# Changing a minibinder against the metallopeptidase ImmA

The surface this binder covers on ImmA, a metallopeptidase from Eubacteriales, spans a short strand, its flanking loops and neighboring helices. It mixes exposed hydrophobic side chains with charged and polar ones. The binder is a 65-residue chain with three helices.

Target sequence: METKAIAVRLVAKHHTRNPFRIADAMGFIVVLAPLVDMRGFQQRTQRRNIIYINQDLDEQQQGLVCAHELGHHLLHRGLNRMFMDHSTRIVTQKFENEAHQLSLELVYSDEELNPFLTLPIVDAAAYMGVPVSLANRRMSTVQPTLWAEFE

Starting binder: DPIDLLEADELMDQLQEEDPDAYFRAMVAFNRSSTRSFENGENDPEGIRLFDEAMEILREFRRRQ

Predicted structure:
């Protein structure tokens, strides 16, 4: 899918899956802040984008927030391709779900997720730190490893 | 008075320049809504209320244009 291709290109270009390192390489400023009832947000400026991340989240969630905000930036060019006949809330949620998918494709490799292909989805969701619905979608894009193919 | 996602994005950029206080309120409401949806699902009533709050700020701004 398009999000998977974006994630693959980013990992190849920056030689890392670490969203903080990718954000830095892309020119983002990342700030940990005392946010209330928010995981994070992005402030776009004329020169640089600032990603604010809730300082009270654990390291895994902070990384996912960083990757999610990068997803908003990366997918912004596709906004004019959103479905025209849906309400704005529904379209916004679809965009959010694309950003979540991209973040999971960036942070977690197919190789590291392969063991979860034969396990209950709750195990994959717990591993990735996301709700089951997001984990289901991410796992649907995992390609089995080469050694499994060769037996 | 519908605002689609593309127009909302453009209005937020304009709002940031013209009324930073309102921009901050809309941005916070949108992002709290997003957090609620992540934690509680897309149909979380508070998430929906927060989204609608942010959209009303944008509609009021558009009316002033």
């Amino acid at each position: 899918m398009e999000t998977k291709a974006i994630a693959v290109r980013l990992v190849a270009k920056h030689h890392t899956r670490n969203p903080f390192r990718i954000a830095d390489a892309m020119g983002f400023i990342v700030v940990l802040a005392p946010l209330v009832d928010m995981r994070g947000f992005q402030q776009r400026t004329q020169r640089r984008n600032i990603i604010y991340i809730n300082q009270d989240l654990d390291e895994q969630q902070q990384g996912l927030v960083c990757a999610h905000e990068l997803g908003h930036h990366l997918l912004h060019r596709g906004l004019n391709r959103m479905f025209m006949d849906h309400s704005t809330r529904i379209v916004t949620q679809k965009f959010e779900n694309e950003a979540h998918q991209l973040s999971l494709e960036l942070v977690y490799s197919d190789e590291e997720l392969n063991p979860f292909l034969t396990l209950p989805i709750v195990d994959a969701a717990a591993y990735m730190g996301v709700p089951v619905s997001l984990a289901n979608r991410r796992m649907s894009t995992v390609q089995p490893t080469l050694w499994a193919e060769f037996e | 008075d519908p605002i689609d996602l593309l127009e909302a994005d453009e209005l937020m950029d304009q709002l940031q320049e013209e009324d930073p206080d309102a921009y901050f309120r809309a941005m916070v409401a949108f992002n709290r809504s997003s957090t609620r949806s992540f934690e509680n699902g897309e149909n979380d009533p508070e998430g929906i209320r927060l989204f609608d709050e942010a959209m009303e700020i944008l509609r009021e701004f558009r009316r002033r244009q």

All structures and binding outcomes here came from computation, and none was measured. Each round changed the binder and compared the result with the parent sequence, the best design up to that point.

## Round 1: F38Y and E42P

Binder F38, in helix 2, lay among target R39, H100, V130, P131 and L134. E42, in the following loop, touched target Q93 and hydrogen-bonded to R89 and N97. The predicted effect was strongly negative, and no reliable binding position emerged. An added hydroxyl may have crowded the pocket, or proline may have strained the loop.

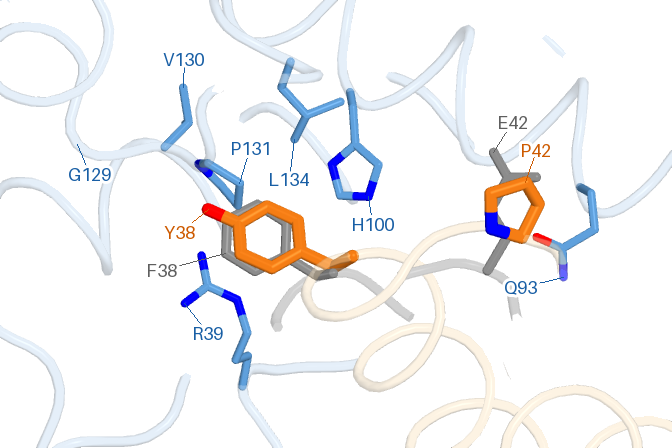
F38Y and E42P near target R39, Q93, H100 and P131, with old side chains gray, new ones orange and target residues blue. In every panel, a dashed line is a polar contact in that particular model; a bond that most other predictions lack is treated as absent in the text.

## Round 2: E39Y and E42N

E39, in helix 2, had no lasting target contact, while E42 reached target R89, Q93 and N97. The pair was predicted to improve binding and entered the parent sequence. Y39 lay against target R39 and hydrogen-bonded to it, N42 bonded through its backbone to target Q93, and binder R32 gained a salt bridge to target D37. Tyrosine suits an arginine neighbor, which may explain part of the gain.

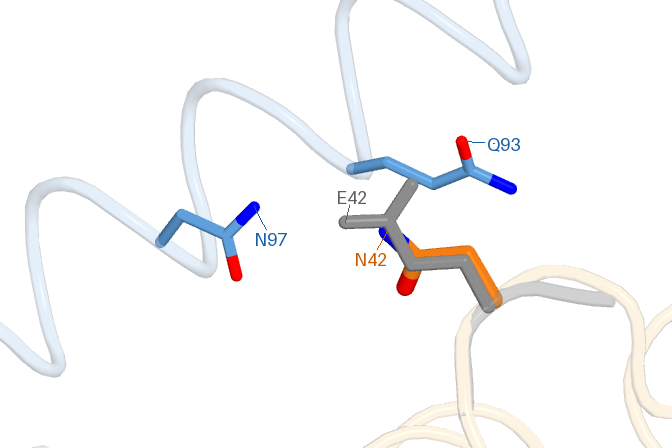
E42N beside target Q93 and N97.

## Round 3: D4S, N31G and D52E

D4, near the binder's N-terminus, grazed target T88. N31, in helix 2, rested against target M38 and F41, and D52, in helix 3, had no persistent partner. The variant was expected to be a stronger binder and became the parent sequence. The new residues made little contact, but binder L5 reached target F95 and Q16 hydrogen-bonded to target Q43. Removing the side chain at 31 perhaps let the binder settle closer.

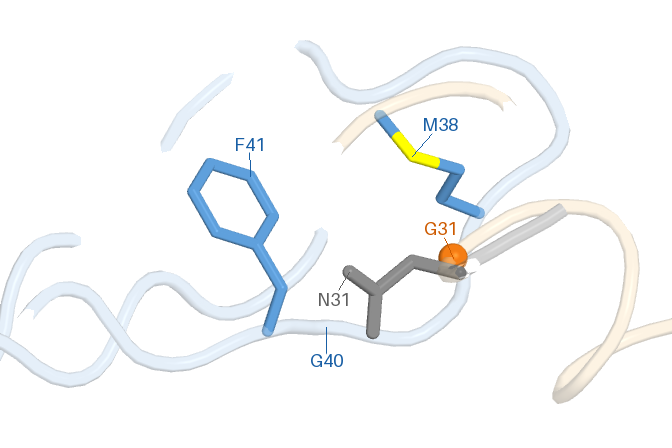
N31G next to target M38, G40 and F41.

## Round 4: L6A and R32V

L6, in helix 1, touched target N80. R32, in helix 2, lay along target D37 and M38 and formed a salt bridge with the aspartate. These changes were predicted to weaken binding greatly. A6 only brushed the target, and V32 touched D37 without pairing with its charge. Both shorter side chains probably left useful surface uncovered.

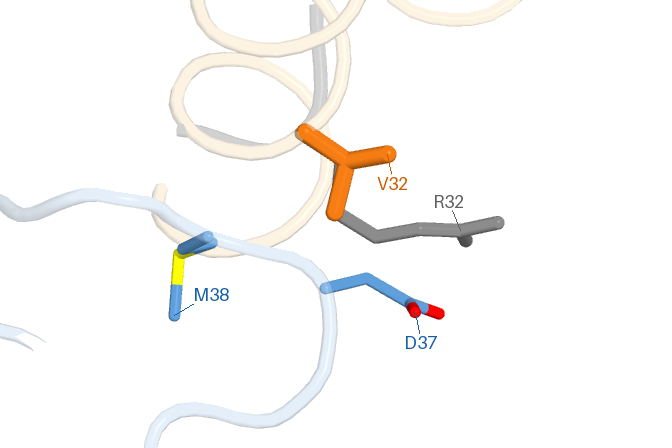
R32V beside target D37 and M38.

## Round 5: D13Y and N42K

D13, in helix 1, formed a salt bridge with target R44, and N42 sat against target Q93. The predicted effect was severely negative, leaving the binder's placement uncertain. Tyrosine cannot supply aspartate's charge, and lysine would add positive charge near target R89. Either could have been responsible.

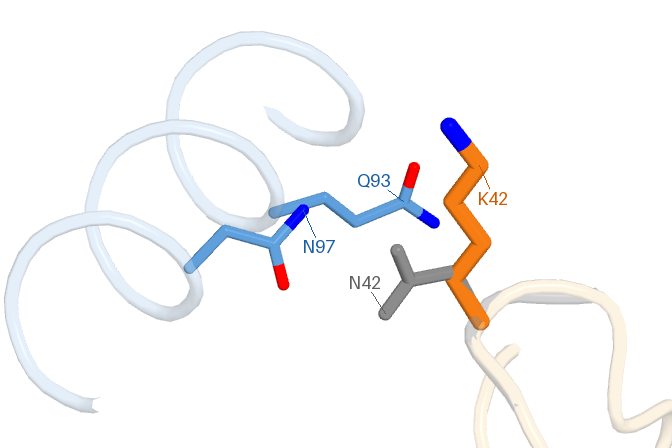
N42K near target Q93 and N97, with the variant laid onto the earlier design's pose.

## Round 6: N43S and F51M

The loop residue N43 skimmed target R89, while F51, in helix 3, covered target T88, R89 and T92. The pair was predicted to impair binding. S43 had no steady partner, and M51 retained only T92. A flexible methionine probably covered this helical surface less well than a broad ring.

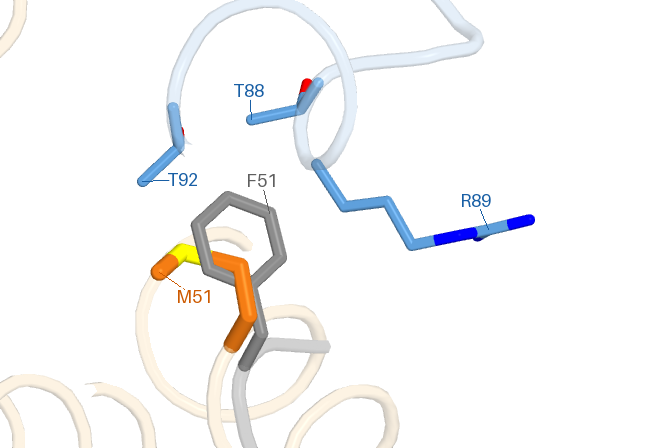
F51M facing target T88, R89 and T92.

## Round 7: L5A, R32H and Y39W

L5, in helix 1, nestled against target L79, V91 and F95. R32 paired with target D37, and Y39 bonded to target R39. A much weaker binder was expected. A5 kept only F95, H32 traded the salt bridge for a hydrogen bond, and W39 left the arginine for target P131. Losses at separate sites probably added up.

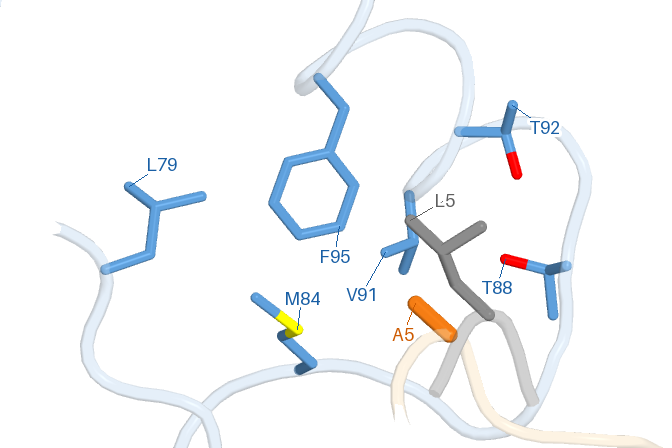
L5A amid target L79, V91 and F95.

## Round 8: L6N, T35F and I48Q

L6 touched target N80, and I48, in helix 3, leaned on target R89. T35, in helix 2, fitted against target M38 and R39, hydrogen-bonding to the latter's backbone. The trio was predicted to impair binding severely, and no dependable complex was modelled. Phenylalanine lacks threonine's hydroxyl and may have been too bulky, though the other changes also removed hydrophobic surface.

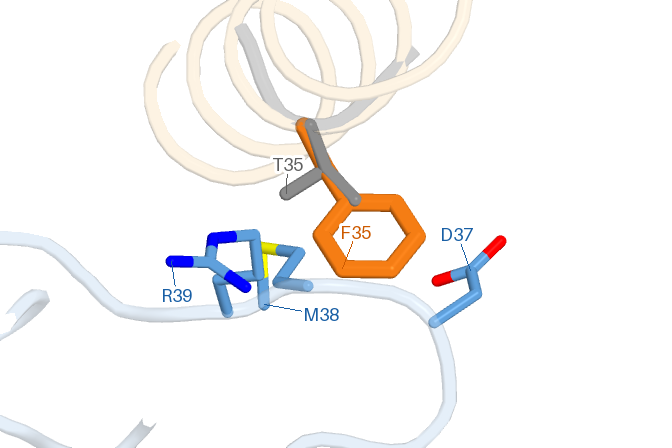
T35F near target D37, M38 and R39, superimposed on the earlier design's pose.

## Round 9: I3L, M27F and R32K

I3, near the N-terminus, bonded through its backbone to target T88. M27, in helix 2, touched target F41, and R32 paired with target D37. The predicted effect was large and negative. Those contacts survived, but target M38 lost touch with binder positions 28 and 32, and binder Q16 lost its bonds to target Q43 and R44. The larger ring or the lysine may have disturbed the fit along this stretch.

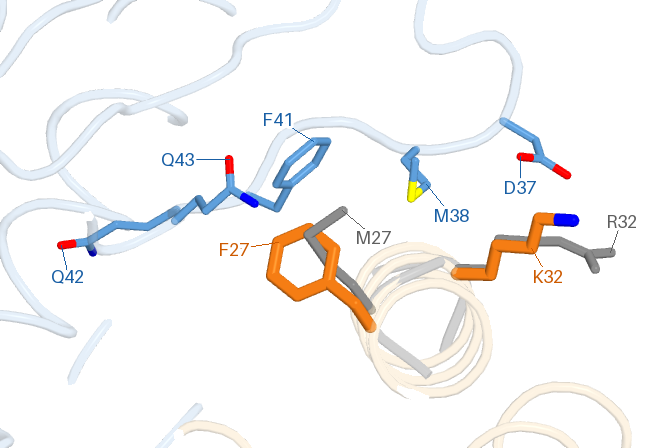
R32K and M27F beside target D37, M38 and F41.

## Round 10: I3V and L6Y

I3 held target T88 by a backbone hydrogen bond, and L6 met target N80. Together the changes were predicted to weaken binding. V3 and Y6 kept the same partners, so the contacts did not explain the decline.

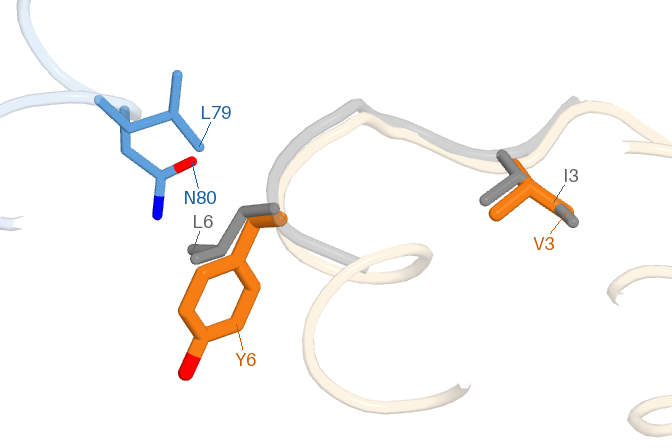
L6Y and I3V, with target L79 and N80.

## Round 11: M27K and F38I

M27 rested on target F41, while F38 filled the pocket between target R39, H100, V130, P131 and L134. The variant was expected to be a far weaker binder and had no well-defined position on the target. The smaller, branched isoleucine may have filled the pocket poorly, although lysine's share was unknown.

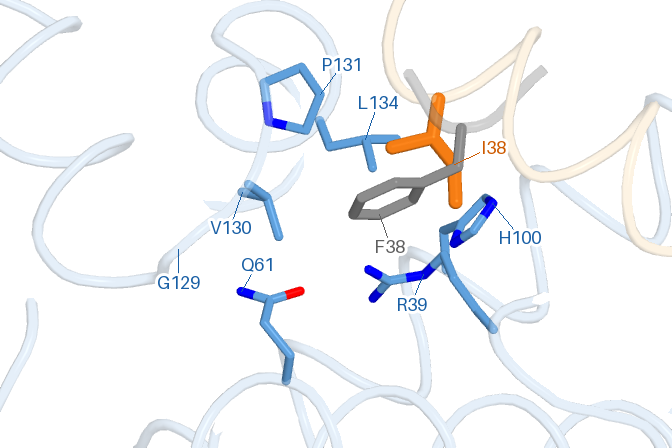
F38I among target R39, H100, V130, P131 and L134.

## Round 12: I3L and M27R

I3 made its backbone bond to target T88, and M27 lay against target F41. This combination was predicted to strengthen binding and became the parent sequence. L3 and R27 kept those contacts, while binder N42 gained a backbone bond to target R89 and L6 left target N80. Arginine's flat, charged end can stack on an aromatic ring, a possible benefit. Since round 9 also contained I3L, its opposite outcome pointed to the differences at 27 and 32.

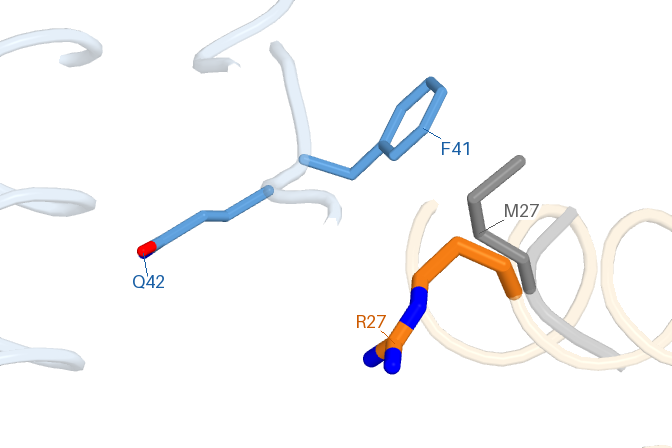
M27R beside target F41 and Q42.

## Round 13: S34H and N42R

S34, in helix 2, hydrogen-bonded to target E96, and the backbone of N42 bonded to target R89 and Q93. The predicted effect was sharply negative, with no trustworthy arrangement of the complex. Histidine may have been too large for serine's place, and arginine may have been repelled by target R89.

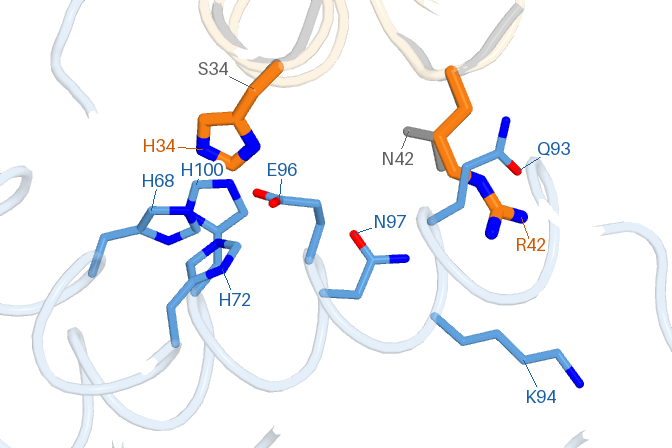
N42R and S34H near target H68, Q93, E96 and N97, overlaid on the earlier design's pose.

## Round 14: Y23L, S34K and M55N

Y23, in helix 2, touched target Q43, S34 bonded to target E96, and M55, in helix 3, lay on target T88. These changes were predicted to impair binding greatly. K34 formed salt bridges with target E69 and E96, but the binder shifted, L23 and N55 lost the old partners, and binder L3 and Q16 lost hydrogen bonds. The new charge pairs apparently could not repay the disrupted fit.

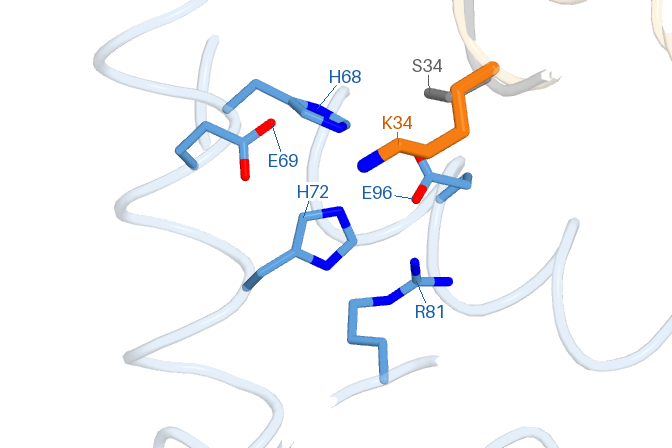
S34K among target H68, E69, H72, R81 and E96.

## Round 15: R27M, F38Y and N42P

R27 lay on target F41, F38 occupied the pocket beside target H100, and N42 bonded to target R89 and Q93. A weaker binder was expected. M27 still touched F41. Y38 hydrogen-bonded to target R39 and the G129 backbone but lost V130, while P42 lost the bond to Q93. The new polar bonds seemingly did not offset the losses. Unlike in round 1, Y38 and P42 allowed a defined complex, suggesting that the surrounding sequence mattered.

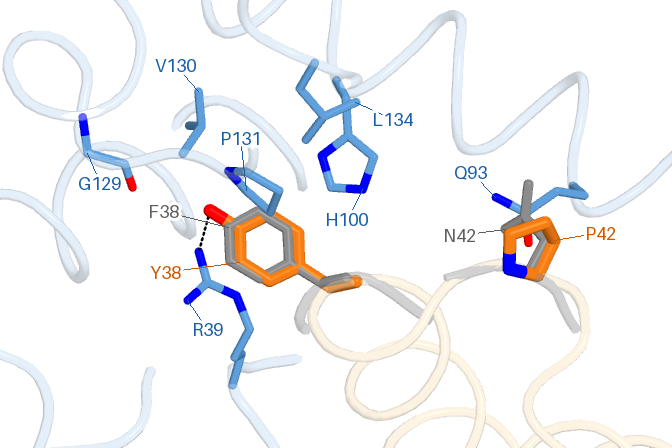
F38Y and N42P near target R39, Q93, G129 and V130.

## Round 16: R27S and I48N

R27 covered target F41, and I48 rested against target R89. The predicted effect was negative. S27 scarcely reached the target strand, N48 hydrogen-bonded to target Q93 instead, and the binder shifted, rearranging its N-terminal contacts. The short polar side chains probably gave less support than those they replaced.

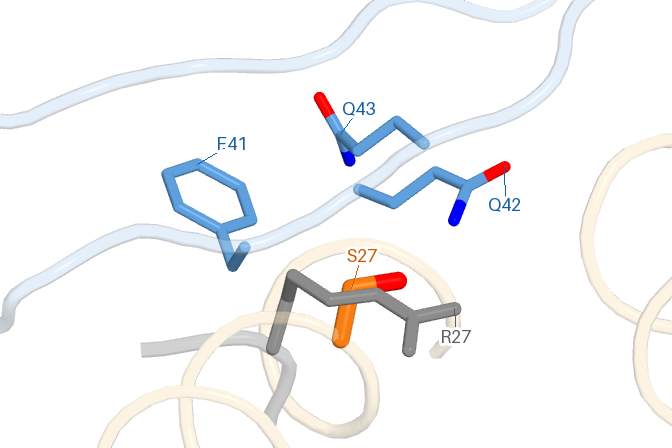
R27S opposite target F41, Q42 and Q43.

## Round 17: F24R and F51I

F24, in helix 2, touched target Q43, and F51 spanned target T88, R89 and T92. The pair was predicted to weaken binding substantially. R24 found no lasting partner, I51 lost T88, and binder R32 lost its salt bridge to target D37. As in round 6, a non-aromatic residue at 51 covered less surface, a likely contributor.

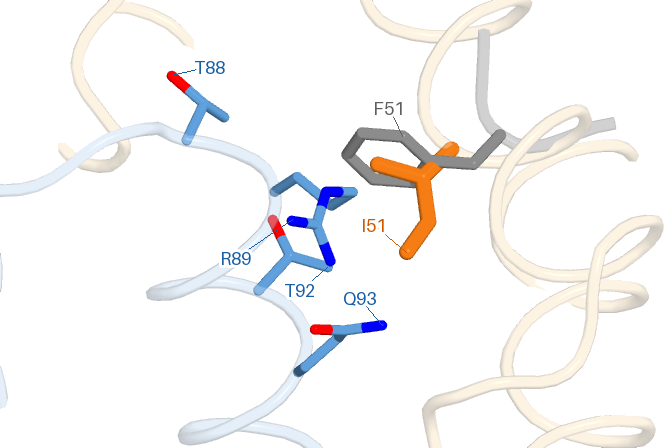
F51I facing target T88, R89, T92 and Q93.

## Round 18: Y23T, F38M and N42K

Y23 met target Q43, F38 sat in its pocket, and N42 bonded to target R89 and Q93. The variant was expected to be a much weaker binder, and no credible placement was found. Losing the aromatic rings or adding positive charge at 42 could each have contributed.

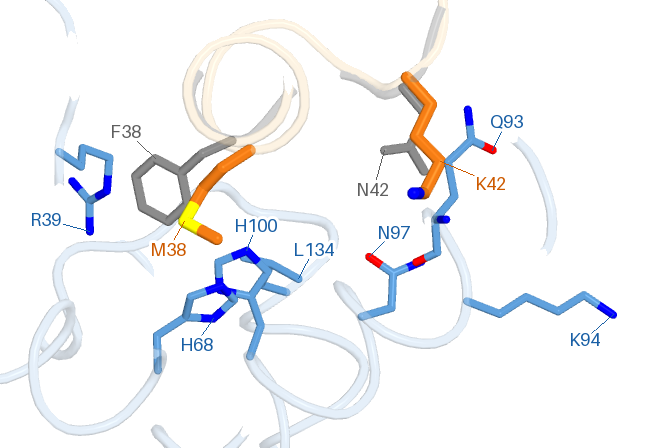
F38M and N42K near target R39, Q93, H100 and L134, placed on the earlier design's pose.

## The resulting design

The best design came from round 12 and carried I3L, D4S, M27R, N31G, E39Y, E42N and D52E. It was predicted to bind far more strongly than the starting sequence, with a confidently modelled interface.

Final binder: DPLSLLEADELMDQLQEEDPDAYFRARVAFGRSSTRSFYNGNNDPEGIRLFEEAMEILREFRRRQ

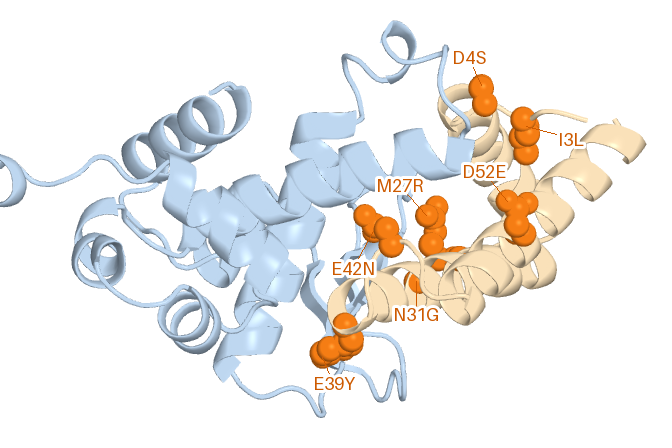
The whole final complex, with the target pale blue, the binder pale orange and side chains that differ from the start as orange spheres.

## What this target wants from a binder

Every round combined changes, so preferences at single positions remain inferences. The predictions favored phenylalanine at binder position 38, in the pocket lined by target H100, V130, P131 and L134, and at 51, across target T88, R89 and T92. Hydrophobic L5, I48 and M55 extended that coverage, while aromatic Y23 and F24 flanked target Q43.

Along the target's strand and adjoining loops, the predictions favored binder R27 against target F41, R32 paired with target D37, and Y39 against target R39. Binder D9 and D13 answered the charge of target R44, and Q16 bonded to target Q43 and the R44 backbone. Small residues suited the middle of helix 2: glycine at 31, and hydroxyl-bearing serine and threonine at 34 and 35. Neutral asparagine suited 42.

The predictions argued against replacing the aromatic anchors or R32, shortening the hydrophobic contacts, adding bulk at 34 or 35, and placing lysine, arginine or proline at 42. New hydrogen bonds and salt bridges were not enough when the existing fit suffered.